Optimizing a minibinder against an archaeal PemK/MazF family toxin

The target is a type II toxin-antitoxin system toxin of the PemK/MazF family, from Archaea, and the chain used here may be only one domain of it. Toxins of this family are typically ribonucleases held in check by a partner antitoxin. All structures and binding outcomes below are computed by a structure prediction model; none is measured.

Target sequence: MADEPAFERGHVIWHDGLFKTTARPWFVLSDDGHPFHGEEYLVAGVTTTQRPDAIELSETGWVVGGLPEPSYVSPWFVTTLKHADIDQGIGMVTDDLSATVCETVRTYLS

The binder is an 80-residue minibinder, and it begins as follows.

Starting binder sequence: LSAMEVIQKLKAAFKNGKPGFTAKDLAELKEAAKEARTSPELQAAIKELMAILRASFRNYLKKNGISEKFGPKADEEDNQ

Predicted complex (target, then binder):
Amino acid sequence: MADEPAFERGHVIWHDGLFKTTARPWFVLSDDGHPFHGEEYLVAGVTTTQRPDAIELSETGWVVGGLPEPSYVSPWFVTTLKHADIDQGIGMVTDDLSATVCETVRTYLS
Amino acid sequence: LSAMEVIQKLKAAFKNGKPGFTAKDLAELKEAAKEARTSPELQAAIKELMAILRASFRNYLKKNGISEKFGPKADEEDNQ
Repeated sequence: MADEPAFERGHVIWHDGLFKTTARPWFVLSDDGHPFHGEEYLVAGVTTTQRPDAIELSETGWVVGGLPEPSYVSPWFVTTLKHADIDQGIGMVTDDLSATVCETVRTYLS
Repeated sequence: LSAMEVIQKLKAAFKNGKPGFTAKDLAELKEAAKEARTSPELQAAIKELMAILRASFRNYLKKNGISEKFGPKADEEDNQ
């Protein structure tokens, strides 16, 4: 654990799930403030369906990486993923885009 | 490793079938991206890396029979 870096807020990661049909990217919402950071993460689902209030992962929003189709974070689609279940990282976005995603999630909770 | 060395190692790895980034890769690339703000050479190298990664990831999805489209919930889109 201590010898492996954790994924951080603003990273986009891939999780195959149990079946190919549940495979999708996830946006990492949590950072080192999470009590189990490095082992578990709060994440929001990523879709290719543009819906009201979904946040576009724009080309200028990626620092590195990207997805093959236009993609959107669904800030209401929040869950926990374990580090061991993450297959690979896809990339990371700018701090400004991360802040927008996290602020939107926050508005649904308070 | 220097920022350029990190980028070049990853480019080679993706060309050789690496499917994506580890958390360590992303941490190293974050530092490289900071350095790239003042380096056109690093900016160009990062753009090339992104293109190689996108191609590699598209191939990964194809080889595994995974759609490049992800619905609001995967079940809903794949259930037709």

The site on the target is largely nonpolar. Its floor is a strand running from Gln88 to Met92, with Trp14 and His11 close by. On one side lies a loop from Trp62 to Glu69, rich in glycine and valine; on another, the N-terminal stretch Pro5 to Phe7. Arg24, Pro25 and the segment Thr47 to Arg51 complete the surface. In the starting model, the binder covers this site with its second and third helices and the loops around them. Binder Phe21 pairs backbone to backbone with target Gly89, Leu26 and Phe57 pack into the nonpolar center, and Phe70 lies against Trp14, Arg24, Pro25 and Thr48. Each mutant below carries one substitution and is compared with the reference, the best design so far.

1. Under tyrosine in place of Phe57, binding to the target is predicted to be worse. Phe57 sits on the binder's third helix and packs on target Trp14, Pro68 and Ile90. Tyr57 keeps all three contacts and adds Leu67, while binder Met50 gains packing on Gly65. The contact list therefore does not explain the loss. One possible reason is that the new hydroxyl brings polarity into mostly nonpolar surroundings without a modelled hydrogen bond to pay for it. The starting design remains the reference.

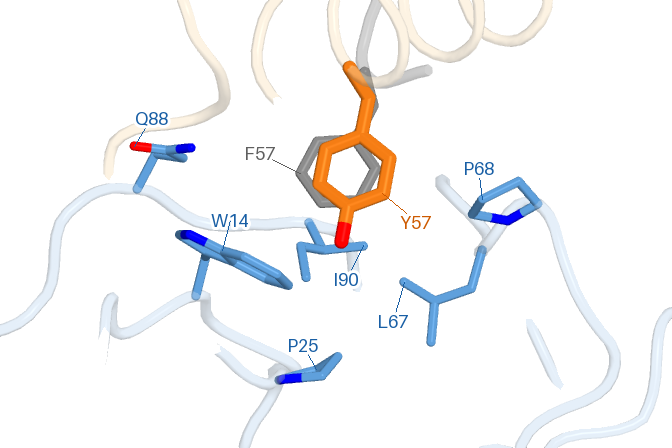
Tyrosine in place of binder Phe57, with the old side chain in gray, the new one in orange, and target residues Trp14, Pro25, Leu67, Pro68, Gln88 and Ile90 in blue. These views use one predicted model apiece and draw its polar contacts as dashes; the description keeps to bonds found in a majority of the models.

2. Relative to the reference, tyrosine in place of Phe21 is predicted to make the binder a better binder of the target. Residue 21 lies in a loop before the second helix. Its backbone pairs with target Gly89 before and after the change, and its side chain packs on Gly89, Ile90 and Gly91 in both models. The only listed gain is binder Met50 packing on Gly65. The contacts explain little, but tyrosine keeps the aromatic ring and adds a polar group, a combination that may suit this strand. This mutant becomes the reference, so Tyr21 is carried forward.

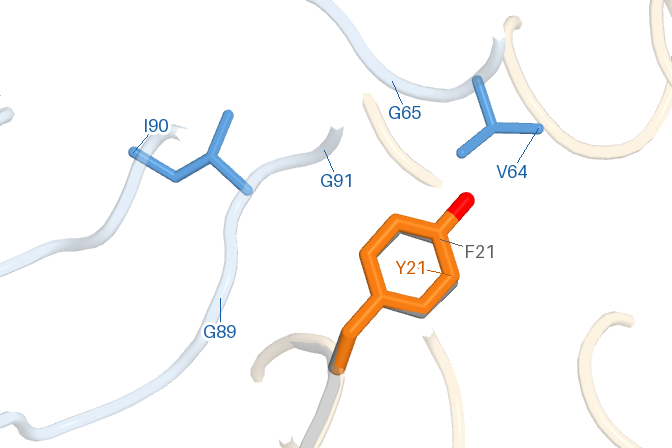
Tyrosine in place of binder Phe21, shown with target residues Val64, Gly65, Gly89, Ile90 and Gly91.

3. The effect of glutamate in place of Tyr21 on binding is predicted to be negative. The backbone pairing with target Gly89 survives, as does packing on Gly89 and Ile90, but contact with Gly91 disappears. Nearby, binder Met50 trades Gly65 for Val63, Arg54 packs on Gly66 and Phe57 reaches Gln88. The likely cost is the aromatic ring, replaced by a negative charge with no modelled partner on the target. The reference keeps Tyr21.

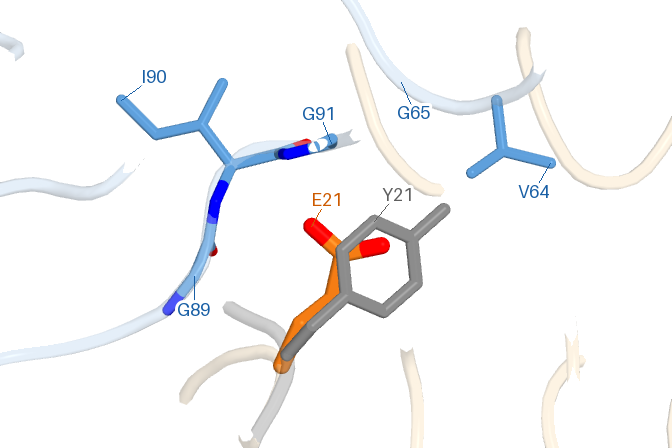
Glutamate in place of binder Tyr21, shown with target residues Val64, Gly65, Gly89, Ile90 and Gly91.

4. The mutant with valine in place of Lys24 is thought to be far less able to bind the target. Lys24, on the binder's second helix, packs on target Pro5, and the shorter Val24 still does. Elsewhere, the backbone of binder Gly71 loses its hydrogen bond to target Arg24. With the local packing retained, the large predicted drop may reflect the loss of lysine's positive charge, although no salt bridge is modelled there. The reference is unchanged.

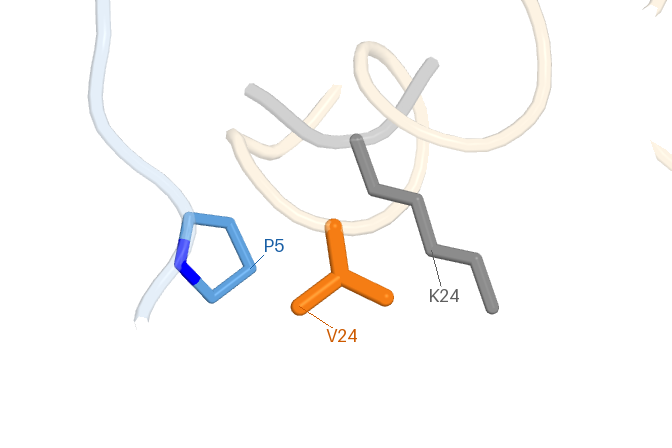
Valine in place of binder Lys24, shown with target residue Pro5.

5. Now consider methionine in place of Ile46. This binder is predicted to bind more weakly than the reference. Ile46 is on the third helix, at the margin of the interface, and makes only slight contact with target Val63 and Val64. Met46 packs more firmly on Val64, so a gain in contact accompanies a predicted loss in binding. The contacts do not explain this; the longer side chain may simply fit less well at this margin. The reference keeps Ile46.

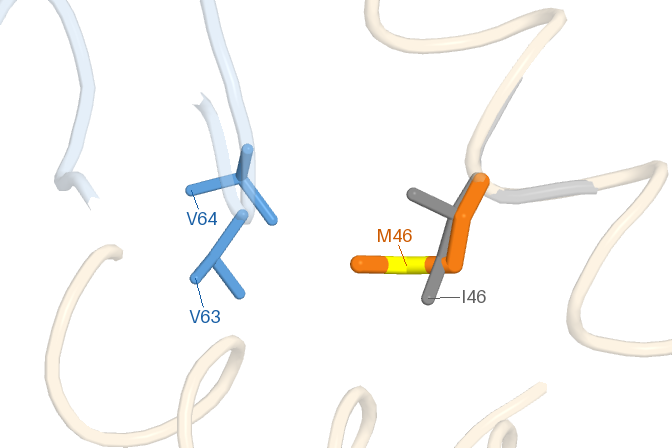
Methionine in place of binder Ile46, shown with target residues Val63 and Val64.

6. Under arginine in place of Asp78, binding to the target is predicted to be essentially unaffected. Asp78 lies in the binder's C-terminal tail and holds no lasting contact with the target, and neither does Arg78. Reversing a charge this far from the surface probably gives the target little to respond to. The model also loses the hydrogen bond from the backbone of binder Gly71 to target Arg24, which suggests that this bond alone is not decisive. The reference stays as it is.

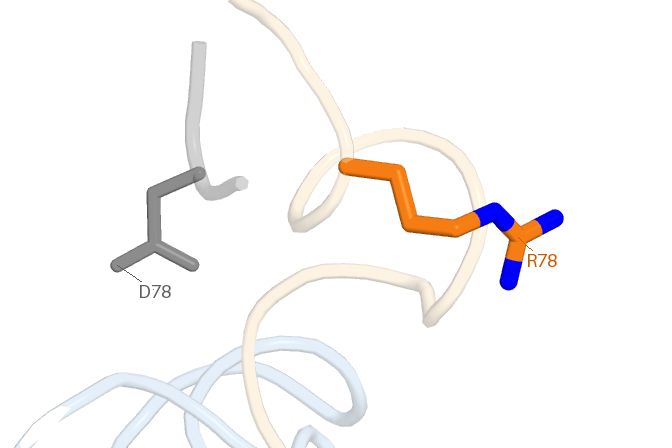
Arginine in place of binder Asp78, with the old binder laid onto the new pose and no target residue close enough to be drawn.

7. Relative to the reference, glutamate in place of Pro72 is predicted to make the binder a roughly equivalent binder of the target. Pro72, in the loop after the third helix, packs on target Arg51. Glu72 gives that up and only grazes Thr49. Meanwhile binder Phe70 gains a backbone hydrogen bond to Thr47 and packing on Leu67. These gains may offset what is lost at position 72, or the position may matter little. Pro72 stays in the reference.

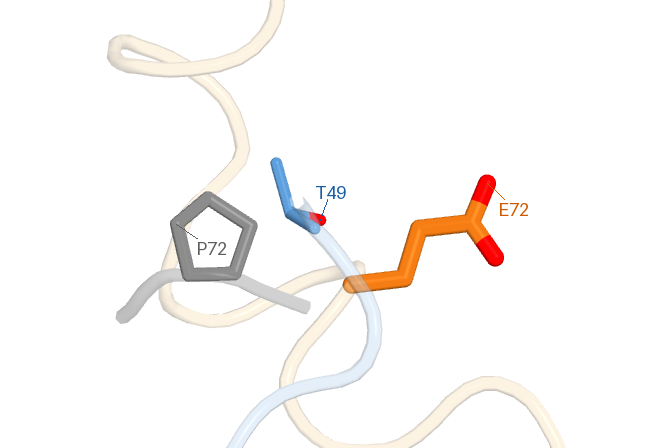
Glutamate in place of binder Pro72, with the old binder laid onto the new pose and target residue Thr49 shown.

8. The effect of arginine in place of Lys24 on binding is predicted to be about neutral. Arg24 of the binder still packs on target Pro5, and its side chain adds a hydrogen bond to the backbone of Asp3. That extra bond brings no predicted gain. Set beside the valine mutant, the result fits the idea that a positive charge is what this position needs, since arginine preserves it and valine does not. The reference keeps Lys24.

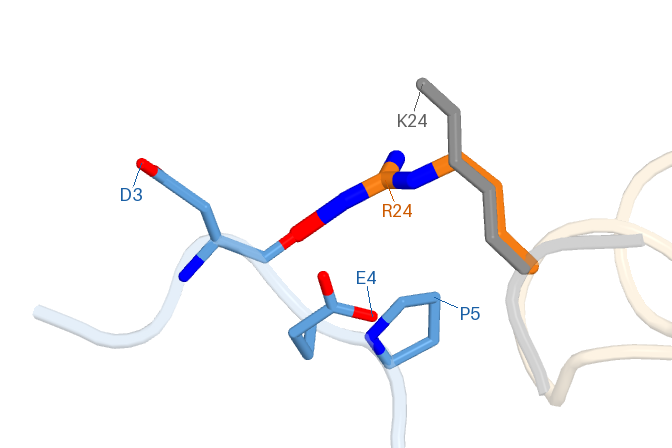
Arginine in place of binder Lys24, shown with target residues Asp3, Glu4 and Pro5.

9. The mutant with asparagine in place of Tyr21 is thought to be less able to bind the target. Asn21 retains the backbone pairing with target Gly89 and adds a side-chain hydrogen bond to that residue's backbone, but it no longer packs on Ile90 or Gly91. Binder Leu26 picks up Gly89 and Phe57 picks up Gln88, while Met50 lets go of Gly65. As with glutamate, the missing aromatic ring is the likely cost, and here an added hydrogen bond does not make up for it. Tyr21 stays.

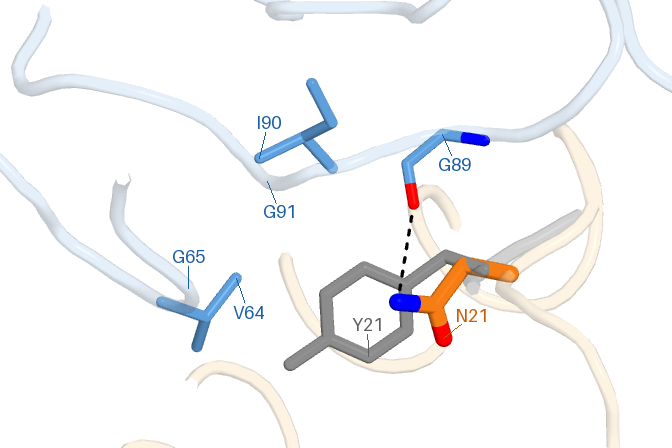
Asparagine in place of binder Tyr21, shown with target residues Val64, Gly65, Gly89, Ile90 and Gly91.

10. Next comes phenylalanine in place of Glu68. This binder is predicted to bind more weakly than the reference. Glu68, in the loop after the third helix, packs on target Pro68 despite lying near Glu69, which carries the same charge. Phe68 removes that repulsion, yet it makes only faint contact with Thr48, Pro68 and Glu69. A plausible reading is that a large nonpolar ring gains little where it cannot pack closely. The reference keeps Glu68.

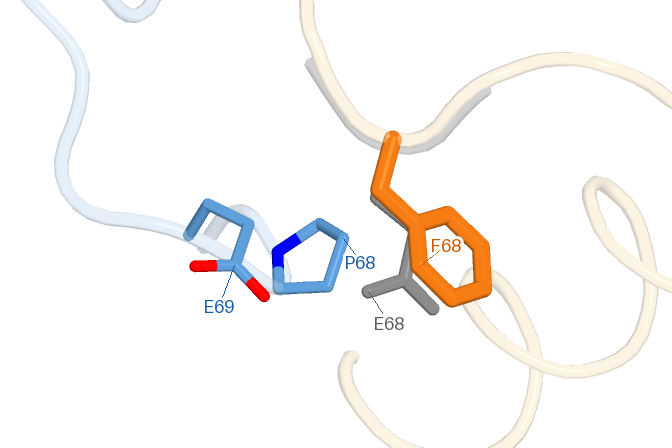
Phenylalanine in place of binder Glu68, shown with target residues Pro68 and Glu69.

11. Under methionine in place of Ala74, binding to the target is predicted to be much the same. Ala74 sits in the C-terminal tail and packs on target Thr22. The longer Met74 packs on Phe77 of the target instead. One small contact is exchanged for another, which may be why the prediction hardly moves. The reference is unchanged.

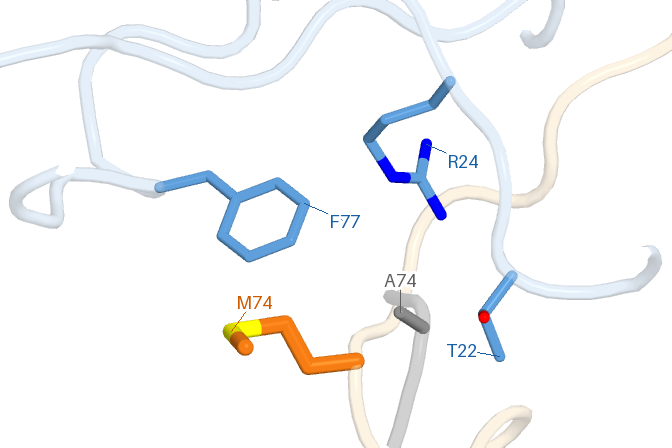
Methionine in place of binder Ala74, shown with target residues Thr22, Arg24 and Phe77.

12. Relative to the reference, tryptophan in place of Phe57 is predicted to make the binder a poorer binder of the target. In the current reference Phe57 packs on target Trp14, Leu67, Pro68 and Ile90; Trp57 holds only Trp14 and Ile90. Binder Tyr60 also loses its packing on Trp14, and the Gly71 backbone bond to Arg24 is gone. The larger side chain is probably too bulky for this spot. Tyrosine also fared worse here, so phenylalanine remains the best of the three.

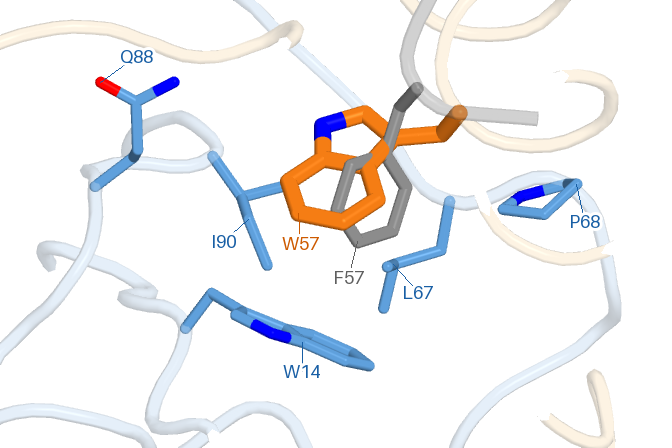
Tryptophan in place of binder Phe57, shown with target residues Trp14, Leu67, Pro68, Gln88 and Ile90.

13. The effect of lysine in place of Leu29 on binding is predicted to be strongly negative. Leu29, on the second helix, packs on target Val64, whereas Lys29 finds no lasting contact. Binder Ala33 and Arg37 now pack on Val63, and the Arg37 side chain hydrogen-bonds to the backbone of Trp62. Against that, Tyr21 loses Gly91, Tyr60 loses Trp14 and Glu68 loses Pro68. A charged side chain is likely a poor match for the nonpolar valine. The reference keeps Leu29.

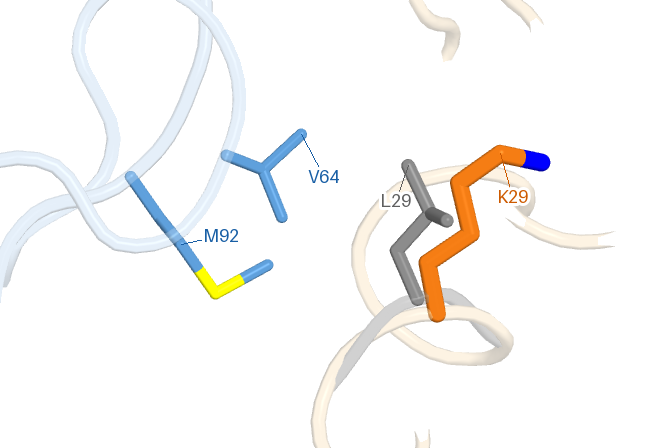
Lysine in place of binder Leu29, shown with target residues Val64 and Met92.

14. The mutant with asparagine in place of Leu53 is thought to be better able to bind the target. Leu53, on the third helix, packs on target Gly65, while Asn53 only skims Gly65, Gly66 and Ile90. Its neighbor Arg54 now hydrogen-bonds through its side chain to the backbone of Gly65 and packs on Gly66, and Phe70 packs on Leu67. In exchange, Leu26 loses Met92, Met50 loses Gly65 and Phe57 loses Leu67. Polar asparagine may suit this glycine-rich loop better than leucine, with the new Arg54 contacts perhaps contributing. This mutant becomes the reference, now carrying both Tyr21 and Asn53.

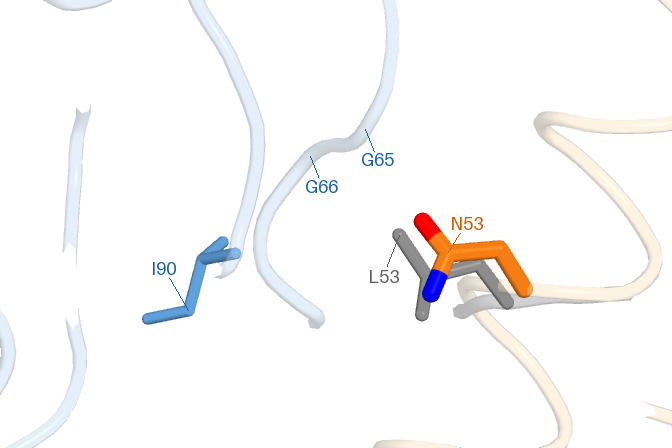
Asparagine in place of binder Leu53, shown with target residues Gly65, Gly66 and Ile90.

15. Now take phenylalanine in place of Leu61. This binder is predicted to bind more weakly than the reference. Leu61, on the third helix, packs on target Trp14; Phe61 does too, and adds Pro68. Other contacts rearrange: Asn53 gains a side-chain hydrogen bond to the backbone of Gly65, and Met50 packs on Trp62, but Arg54 loses its bond to Gly65 and its packing on Gly66, and Pro19 leaves Gln88. The bulkier ring may cost more in displaced neighbors than it earns. Leu61 stays.

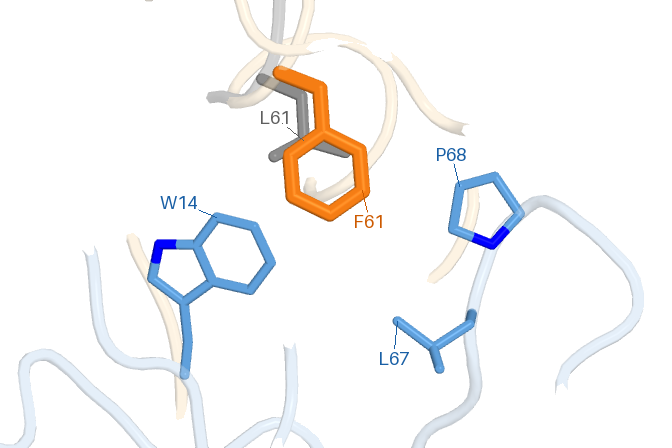
Phenylalanine in place of binder Leu61, shown with target residues Trp14, Leu67 and Pro68.

16. Under tyrosine in place of Leu26, binding to the target is predicted to be far worse. Leu26, on the second helix, packs on target Phe7, His11 and Gly91. Tyr26 keeps these, adds Gly89 and Met92, and its side chain forms hydrogen bonds to the backbones of Val12, Ile90 and Gly91. The only listed loss is Pro19 packing on Gln88. On contacts alone this should look like an improvement, so they do not explain the result; the larger, more polar side chain may be poorly accommodated here. The reference keeps Leu26.

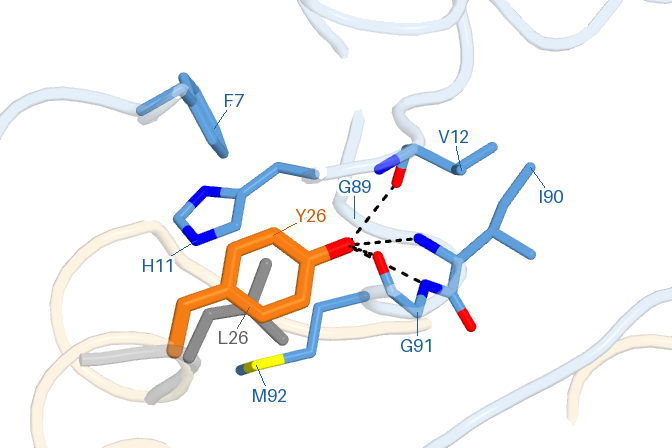
Tyrosine in place of binder Leu26, shown with target residues Phe7, His11, Val12, Gly89, Ile90, Gly91 and Met92.

The best design overall is therefore the asparagine 53 mutant, which differs from the starting binder by tyrosine at position 21 and asparagine at position 53. It is predicted to bind better than the start, and its interface is modelled with confidence.

Final binder sequence: LSAMEVIQKLKAAFKNGKPGYTAKDLAELKEAAKEARTSPELQAAIKELMAINRASFRNYLKKNGISEKFGPKADEEDNQ

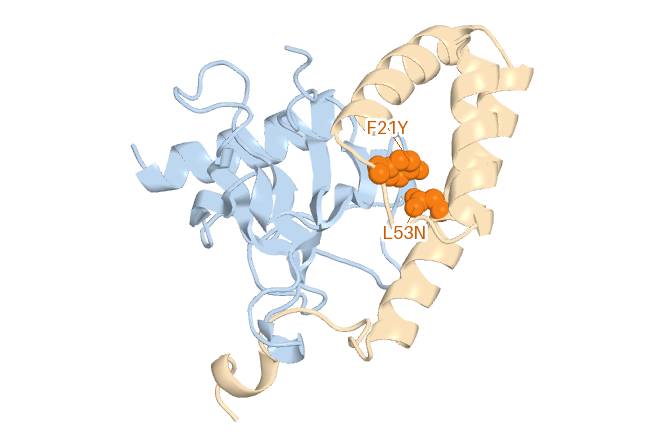
The whole final complex, with the target in pale blue, the binder in pale orange, and the side chains that differ from the start as orange spheres.

What does this target want from a binder? The predictions favor a nonpolar core of modest size. Leucine at positions 26 and 61 and phenylalanine at 57 serve the surface formed by Phe7, His11, Trp14, Pro68, Ile90 and Gly91, and every larger or more polar replacement tried there is predicted to do worse, even when it adds contacts. Leucine at 29 faces Val64, where a lysine is predicted to be very costly.

Along the strand, position 21 favors an aromatic side chain, with tyrosine ahead of phenylalanine. Its backbone pairing with Gly89 persists in every variant, so the side chain appears to make the difference. Position 24, beside Pro5, seems to need a positive charge, which lysine and arginine supply equally well. Facing the glycines at 65 and 66, position 53 favors asparagine over leucine, though no other polar residue is tested there.

At the margins, Ile46 and Glu68 are best left alone on present evidence, while positions 72, 74 and 78 tolerate the single changes tried. What to avoid is extra bulk in the core, charge against the valines, and the assumption that more contacts mean stronger predicted binding.